Researcher: The target is a bacterial chemotaxis phosphatase CheX-like domain-containing protein: MKKRLMTAMKTSISEIMETMFFMPVEFGREVTLTQCKMDKKNNLACRLAFTGDASGSLILMAPEILMAEMAGNFMGEPSENLSEDHISGTLTEMLNMVCGNALSKTDSKVPFELGIPRMMDTSEISENQVFTIIETTESKMAIAVIID

The starting minibinder is: DDDDDDDKAIERMIRKLEFLQKLYKDPPPDKKRPAFILRVLESMVRKFRRNPPRNKELSRRFLLAINDAMDIFERLRREEEKDDQ

Predicted complex (target, then binder):
Amino acid sequence: MKKRLMTAMKTSISEIMETMFFMPVEFGREVTLTQCKMDKKNNLACRLAFTGDASGSLILMAPEILMAEMAGNFMGEPSENLSEDHISGTLTEMLNMVCGNALSKTDSKVPFELGIPRMMDTSEISENQVFTIIETTESKMAIAVIID
Amino acid sequence: DDDDDDDKAIERMIRKLEFLQKLYKDPPPDKKRPAFILRVLESMVRKFRRNPPRNKELSRRFLLAINDAMDIFERLRREEEKDDQ
């Protein structure tokens, strides 16, 4: 279950990153937060819960600077003109798109339901939480798929 | 050539709009933010008006794609307002 869902999430992330954000990505190894050396102070995090054949959540963590660039690409505006609400809205909507697209690709026998994506404090993320690295040309993000 | 670069930019925008339509036309039951997406679409319309593509076929395809996307997200916004009541 988790392996199939992770594969669907990776495929969905690649599609969304290229189509909506104009950024090709590659997927790296699984690491803990400590191992990936992402600075929690300069990162944004967002969580989306889902229920269905499998229940769980998706956590995405990305540098603020990368998210600002992504928001600029998404909205068609220079990133310096964007507010914090535009940046957080982009991250939460990205999770909506990624998760919805990924779950539609699974052979789920019951309808799945998505919660509301919410910004979360990176300090709430356990140091033991395992993430998959998502590499862009000049930066990186991390994603965790948690099955309950 | 600048015209070729402009054509490629508008083709990317058309693909983006078509992908948004795919994602939100018959979505699985999920929570959406139609107001946020509508702001994105309005920004794309403003850019189109400021610098319309010279390629008339691409202009027509863009206008069709943006209008179709606007219809979807305006419908979703009206549905969201009813649910809040």

Modeller: All structures and outcomes here are computed, and none has been checked by experiment.

Researcher: What happens with R12W, F19H and Y24R in the binder's first helix?

Modeller: They are predicted to be severely damaging. Originally, Arg12 lies against target Phe22, Phe19 covers target Glu15, Ile16, Thr19 and Met20, and Tyr24 touches target Met97 and hydrogen-bonds to Glu93. The variant has no reliable placement, so its contacts are unknown.

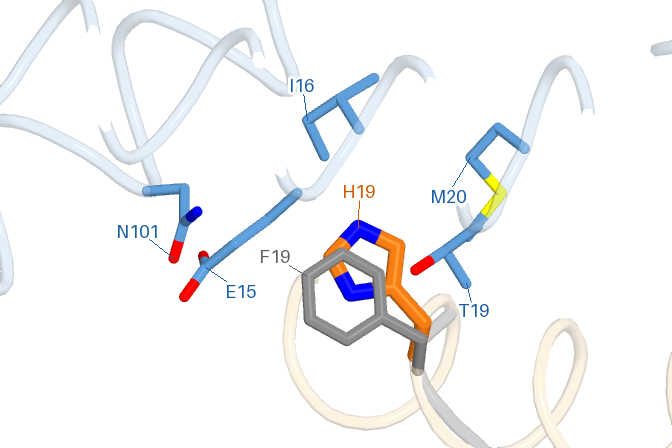
F19H overlaid on the earlier pose near target Ile16, Thr19 and Met20, with the old side chain gray, the new orange and target residues blue. Throughout, dashed lines are the polar contacts of just the one model drawn; some don't hold up in repeat predictions, and the text doesn't count them.

Researcher: And I37L with S43K, in the second helix?

Modeller: Predicted affinity is lower. Ile37 rests on target Phe74 and Glu93, while Ser43 hydrogen-bonds to target Glu77 and the Met75 backbone. Lysine could in principle pair with Glu77, but the modelled arrangement is too uncertain to tell.

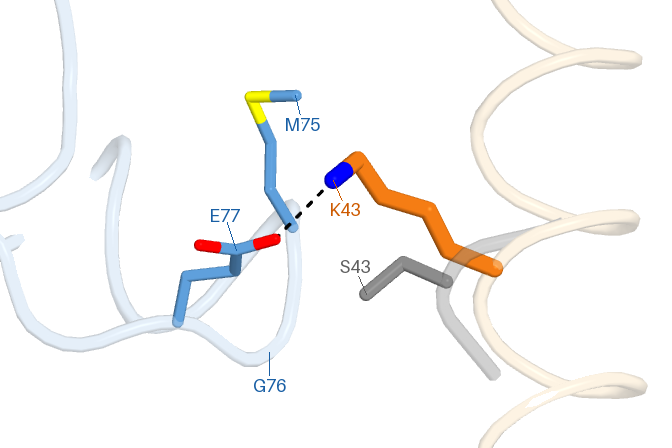
S43K beside target Met75, Gly76 and Glu77.

Researcher: What about K31F, I37A and R39Q?

Modeller: These are predicted to be damaging. In the binder's loop, Lys31 makes a backbone hydrogen bond to target Asn96, and second-helix Arg39 grazes target His86. Alanine at 37 may be too short to reach target Phe74, but again no trustworthy pose emerges.

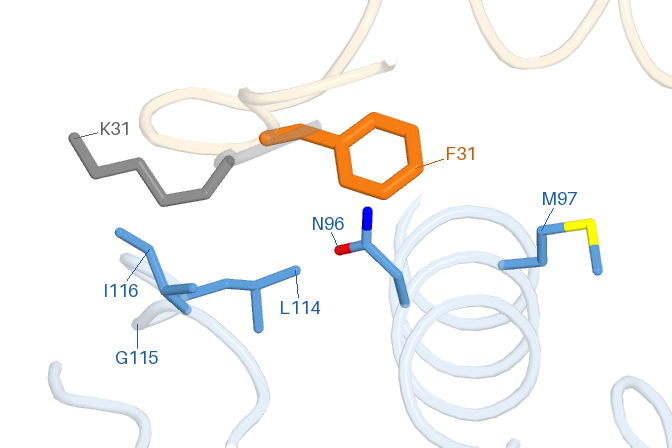
K31F near target Asn96, Met97 and Ile116.

Researcher: How do L20M and K82A fare?

Modeller: Predicted affinity is higher, and this becomes the running best. The binder's new Met20, in the first helix, meets the target's own Met20, as leucine did. Its flexible chain may fit better, though the contacts don't show why. Third-helix position 82 has no lasting target contact before or after.

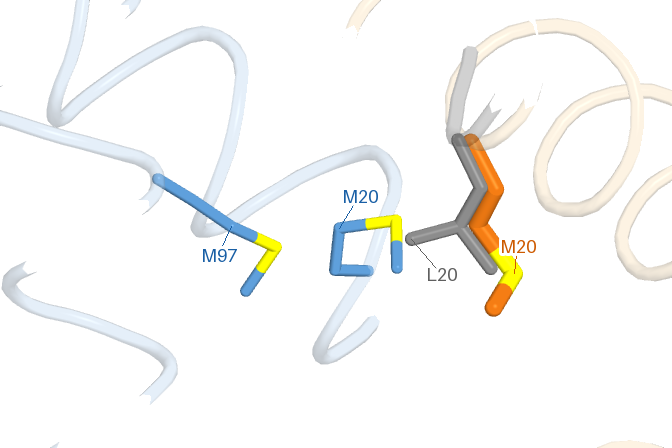
L20M beside target Met20 and Met97.

Researcher: With those kept, what do P28A, K32Q and I37V do?

Modeller: They lower predicted affinity. Neither loop position holds onto the target, before or after. The shorter Val37 loses target Phe74 and only brushes Glu93, suggesting that isoleucine's extra carbon matters. Binder Lys47 also loses its hydrogen bond to the target's Gly76 backbone.

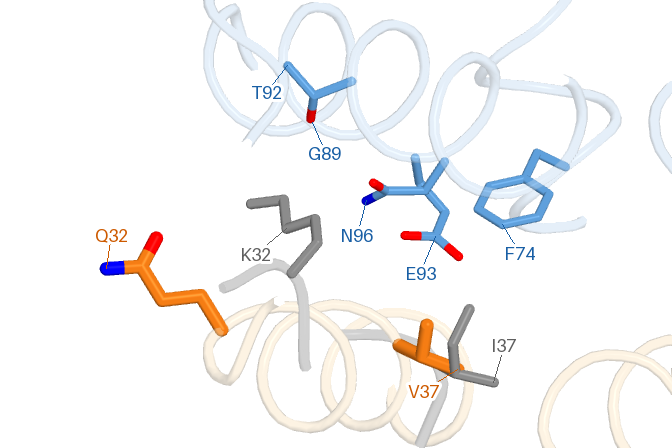
I37V and K32Q near target Phe74, Glu93 and Asn96.

Researcher: And R12F with K32V?

Modeller: Predicted affinity is much lower. Phe12 contacts target Phe22 as arginine did, Val32 skims target Glu93 and Asn96, and binder Met20 gains target Phe74. These contacts don't explain the drop.

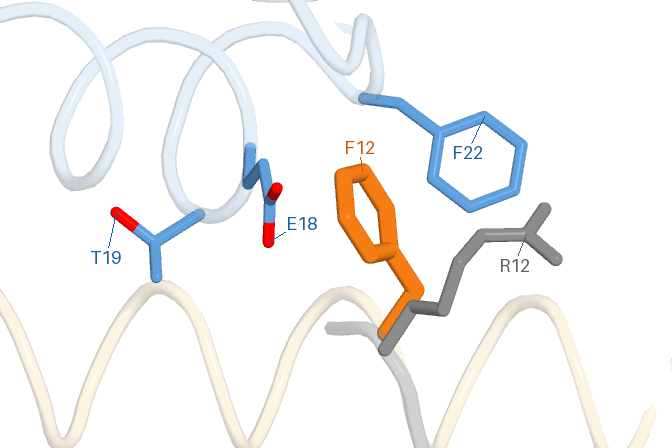
R12F beside target Glu18, Thr19 and Phe22.

Researcher: What of K16I, P28F and S43Y?

Modeller: They are predicted to be tolerated, leaving the running best in place. First-helix Ile16 gives up lysine's hydrogen bonds to the target's Asn73 and Phe74 backbone, keeps target Met20 and Phe74, and adds Phe22. Phe28 reaches target Gly100 and Asn101. Tyr43 still bonds to target Glu77 and leans on Met75, but loses the backbone bond there. Added packing may offset the lost hydrogen bonds.

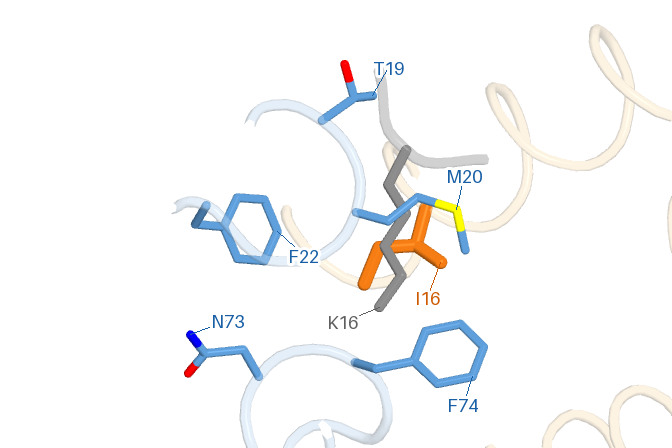
K16I among target Met20, Phe22, Asn73 and Phe74.

Researcher: What do I37R and R39T do?

Modeller: They are predicted to be severely damaging. In the running best, Ile37 lies against target Phe74 and Glu93, and Arg39 just reaches target His86. A long, charged side chain may fit poorly where isoleucine meets the Phe74 ring, but the variant's placement is too uncertain to show this.

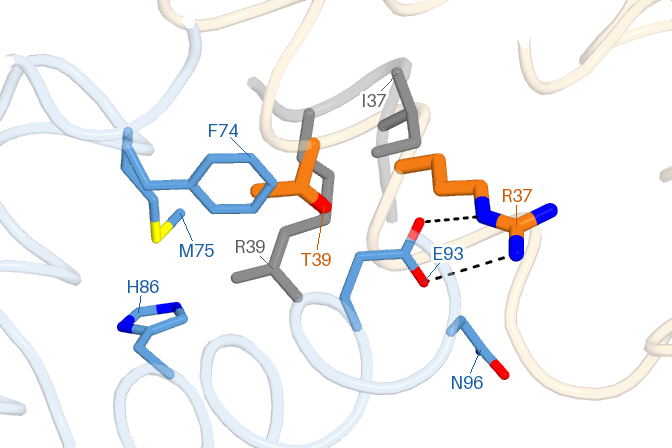
I37R and R39T near target Phe74, His86 and Glu93.

Researcher: How about F19K and P29Y?

Modeller: Predicted affinity is about the same, so neither is kept. Lys19 loses the ring's contacts with target Ile16 and Thr19, retains target Met20 and forms a salt bridge with Glu15. That bridge may compensate, despite the like charge of target Lys105 nearby. Loop position 29 makes no steady contact either way.

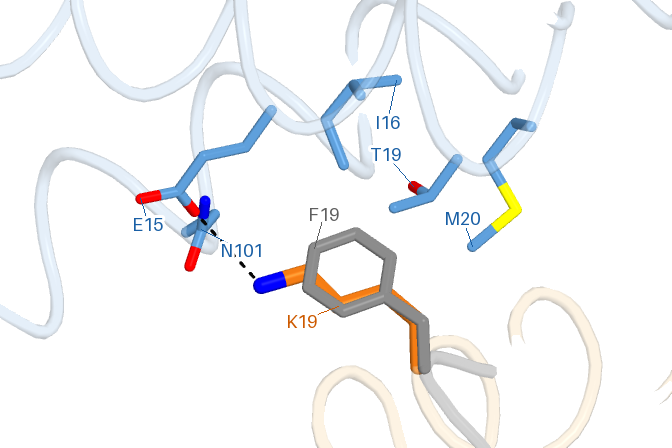
F19K near target Glu15, Ile16, Thr19 and Met20.

Researcher: And D30Y with K47A?

Modeller: The pair is predicted to be advantageous and becomes the running best. Loop residue Asp30 only grazed target Gly115, whereas Tyr30 settles on Gly100, where the absence of a side chain can let a ring lie close. Second-helix Ala47 loses lysine's hydrogen bond and most of its contact with target Gly76. The tyrosine is a plausible source of the gain, but it is not isolated.

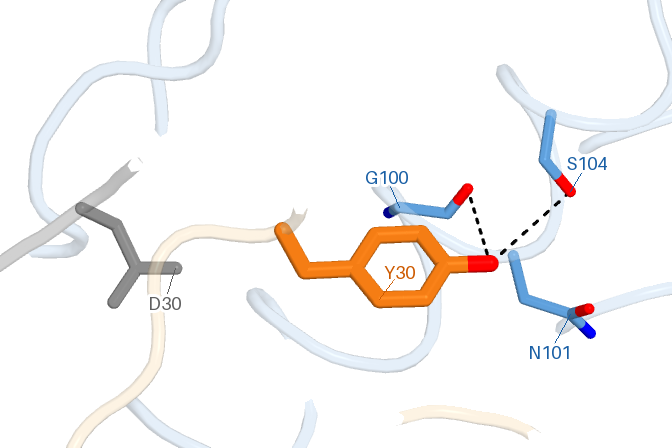
D30Y near target Gly100 and Asn101, with the old binder overlaid on the new pose.

Researcher: Building on that, what do Y24N, K32L and R39N do?

Modeller: Predicted affinity is lower. Asn24 loses both target Met97 and the hydrogen bond to Glu93. Asn39 drops the bond arginine now makes to target His86 and merely brushes Met75. Leu32 gains contact with target Glu93, but apparently this and other new contacts cannot make up for the shortened side chains.

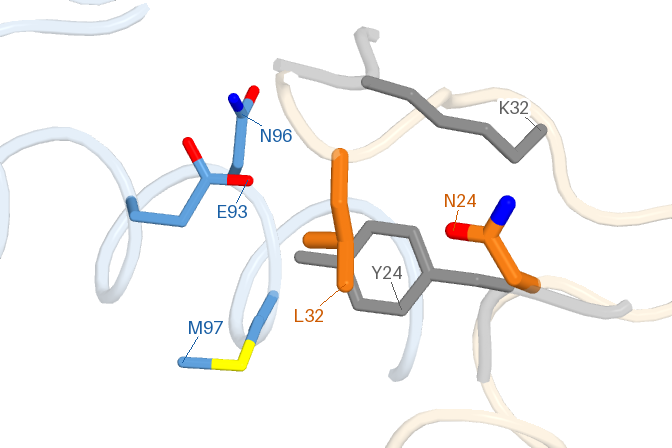
Y24N and K32L near target Glu93, Asn96 and Met97.

Researcher: What happens with L23R and F36M?

Modeller: They are predicted to be highly damaging, and the binder sits differently. First-helix Leu23 lay against target Met97 and Asn101, while Arg23 holds nothing. Second-helix Phe36 covered target Phe74, Gly89, Thr90 and Glu93, while Met36 ends up at Glu15. Adding a charge and removing a ring probably disrupts the hydrophobic centre of the interface.

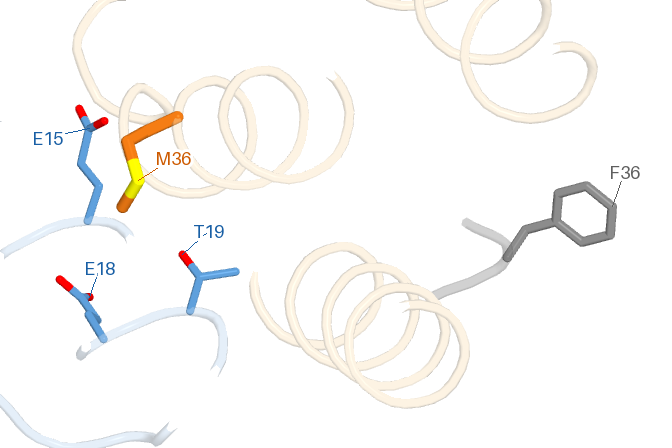
F36M near target Glu15, Glu18 and Thr19, with the old binder overlaid on the new pose.

Researcher: And I37L with S43R?

Modeller: Predicted affinity is lower. Leu37 touches target Glu93, as isoleucine does. Arg43 forms a salt bridge with target Glu77 but loses serine's bond to the Met75 backbone. Binder Arg46 loses its own bridge to Glu77, and Arg39 its bond to target His86, so the new arginine may simply displace its neighbours.

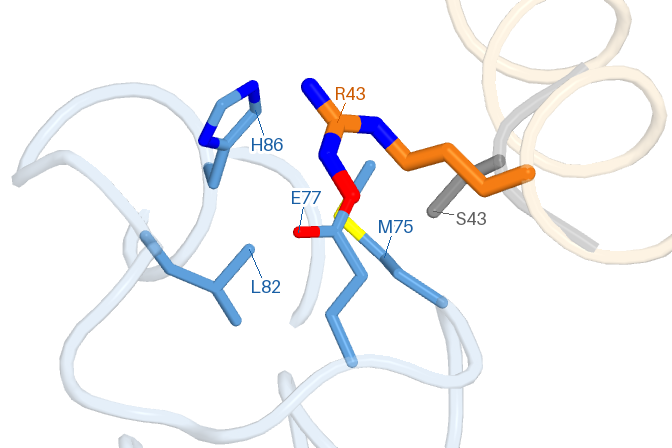
S43R near target Met75, Glu77 and His86.

Researcher: What about K31L and R39N?

Modeller: These are predicted to be damaging. Leu31 rests against target Asn96 without the earlier backbone bond, and Asn39 again loses target His86. Binder Phe36 picks up His86, but Arg33 loses its hydrogen bond to target Thr92. The weakened polar network may be the cost.

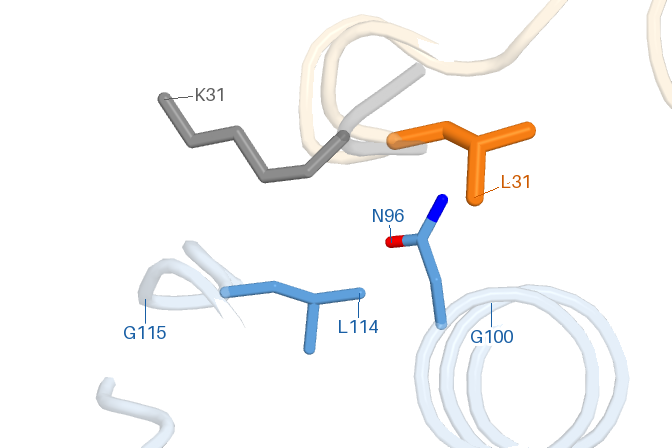
K31L near target Asn96, Gly100 and Leu114.

Researcher: How do D2S, K16M and M44L fare?

Modeller: Predicted affinity is higher, making this the running best. Met16 trades lysine's bonds to the target backbone for contact with target Phe22, keeping Met20 and Phe74. Second-helix Leu44 sits firmly on target Met75, which methionine only skimmed. Position 2 has no lasting contact. Binder Arg50 gains a bond to the target's Gly76 backbone, while Phe36 loses target Phe74 and Arg46 loses Glu77. Better hydrophobic packing is plausible, though K16I also reached Phe22 in a variant with no net gain.

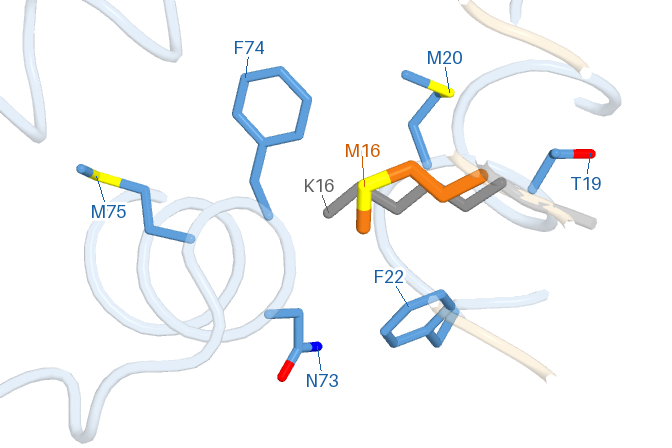
K16M among target Met20, Phe22, Asn73 and Phe74.

Researcher: And R12K with N51F?

Modeller: Predicted affinity is far lower, with no dependable pose. Arg12 lay against target Phe22, and loop residue Asn51 had no steady partner. Every variant replacing Arg12 fares very poorly, hinting that arginine's flat, charged head matters, but it is never changed alone.

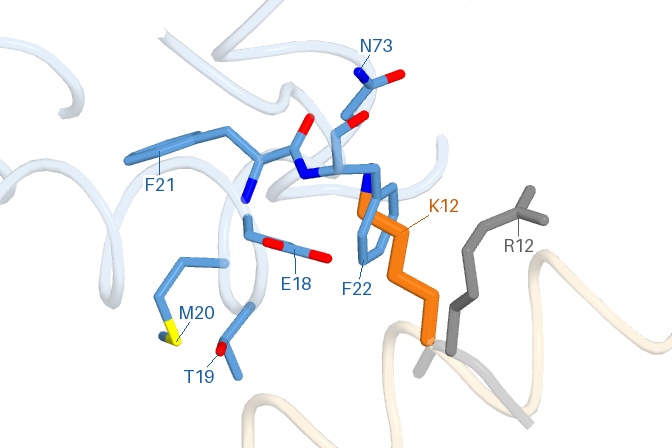
R12K overlaid on the earlier pose near target Thr19 and Phe22.

Researcher: Which design is best overall?

Modeller: The one carrying D2S, K16M, L20M, D30Y, M44L, K47A and K82A, with a confidently modelled interface and much higher predicted affinity than the start: DSDDDDDKAIERMIRMLEFMQKLYKDPPPYKKRPAFILRVLESLVRAFRRNPPRNKELSRRFLLAINDAMDIFERLRREEEADDQ

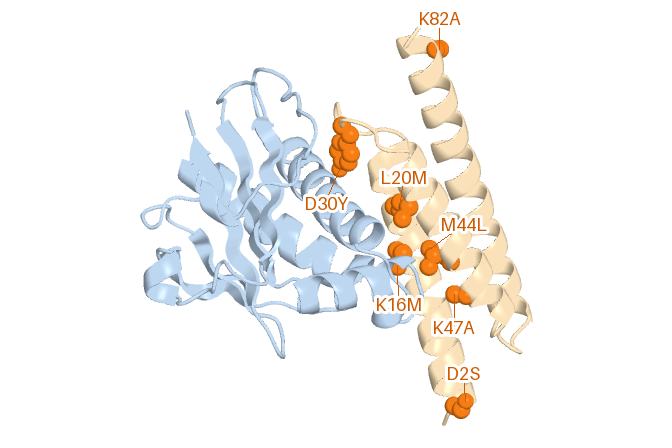
The final complex, with the target pale blue, the binder pale orange and changed side chains as orange spheres.

Researcher: What does this target want from a binder?

Modeller: The predictions favor hydrophobic coverage of target Met20, Phe22, Phe74, Met75 and Met97, using methionines at binder positions 16 and 20, plus Leu23, Ile37, Val40 and Leu44. They favor rings at binder 36, over target Gly89 and Thr90, and at 30, over Gly100. Binder 19 appears to accept phenylalanine or lysine.

Around that core, they favor keeping binder Arg12 against target Phe22, Tyr24 and Arg33 bonded to target Glu93, the Lys31 backbone to target Asn96, Arg39 to target His86, and Ser43 and Arg50 to target Glu77. They disfavor replacing binder Arg12 or Ile37, shortening Tyr24 or Arg39, and adding positive charge at 23 or 43, although each warning comes from combined changes.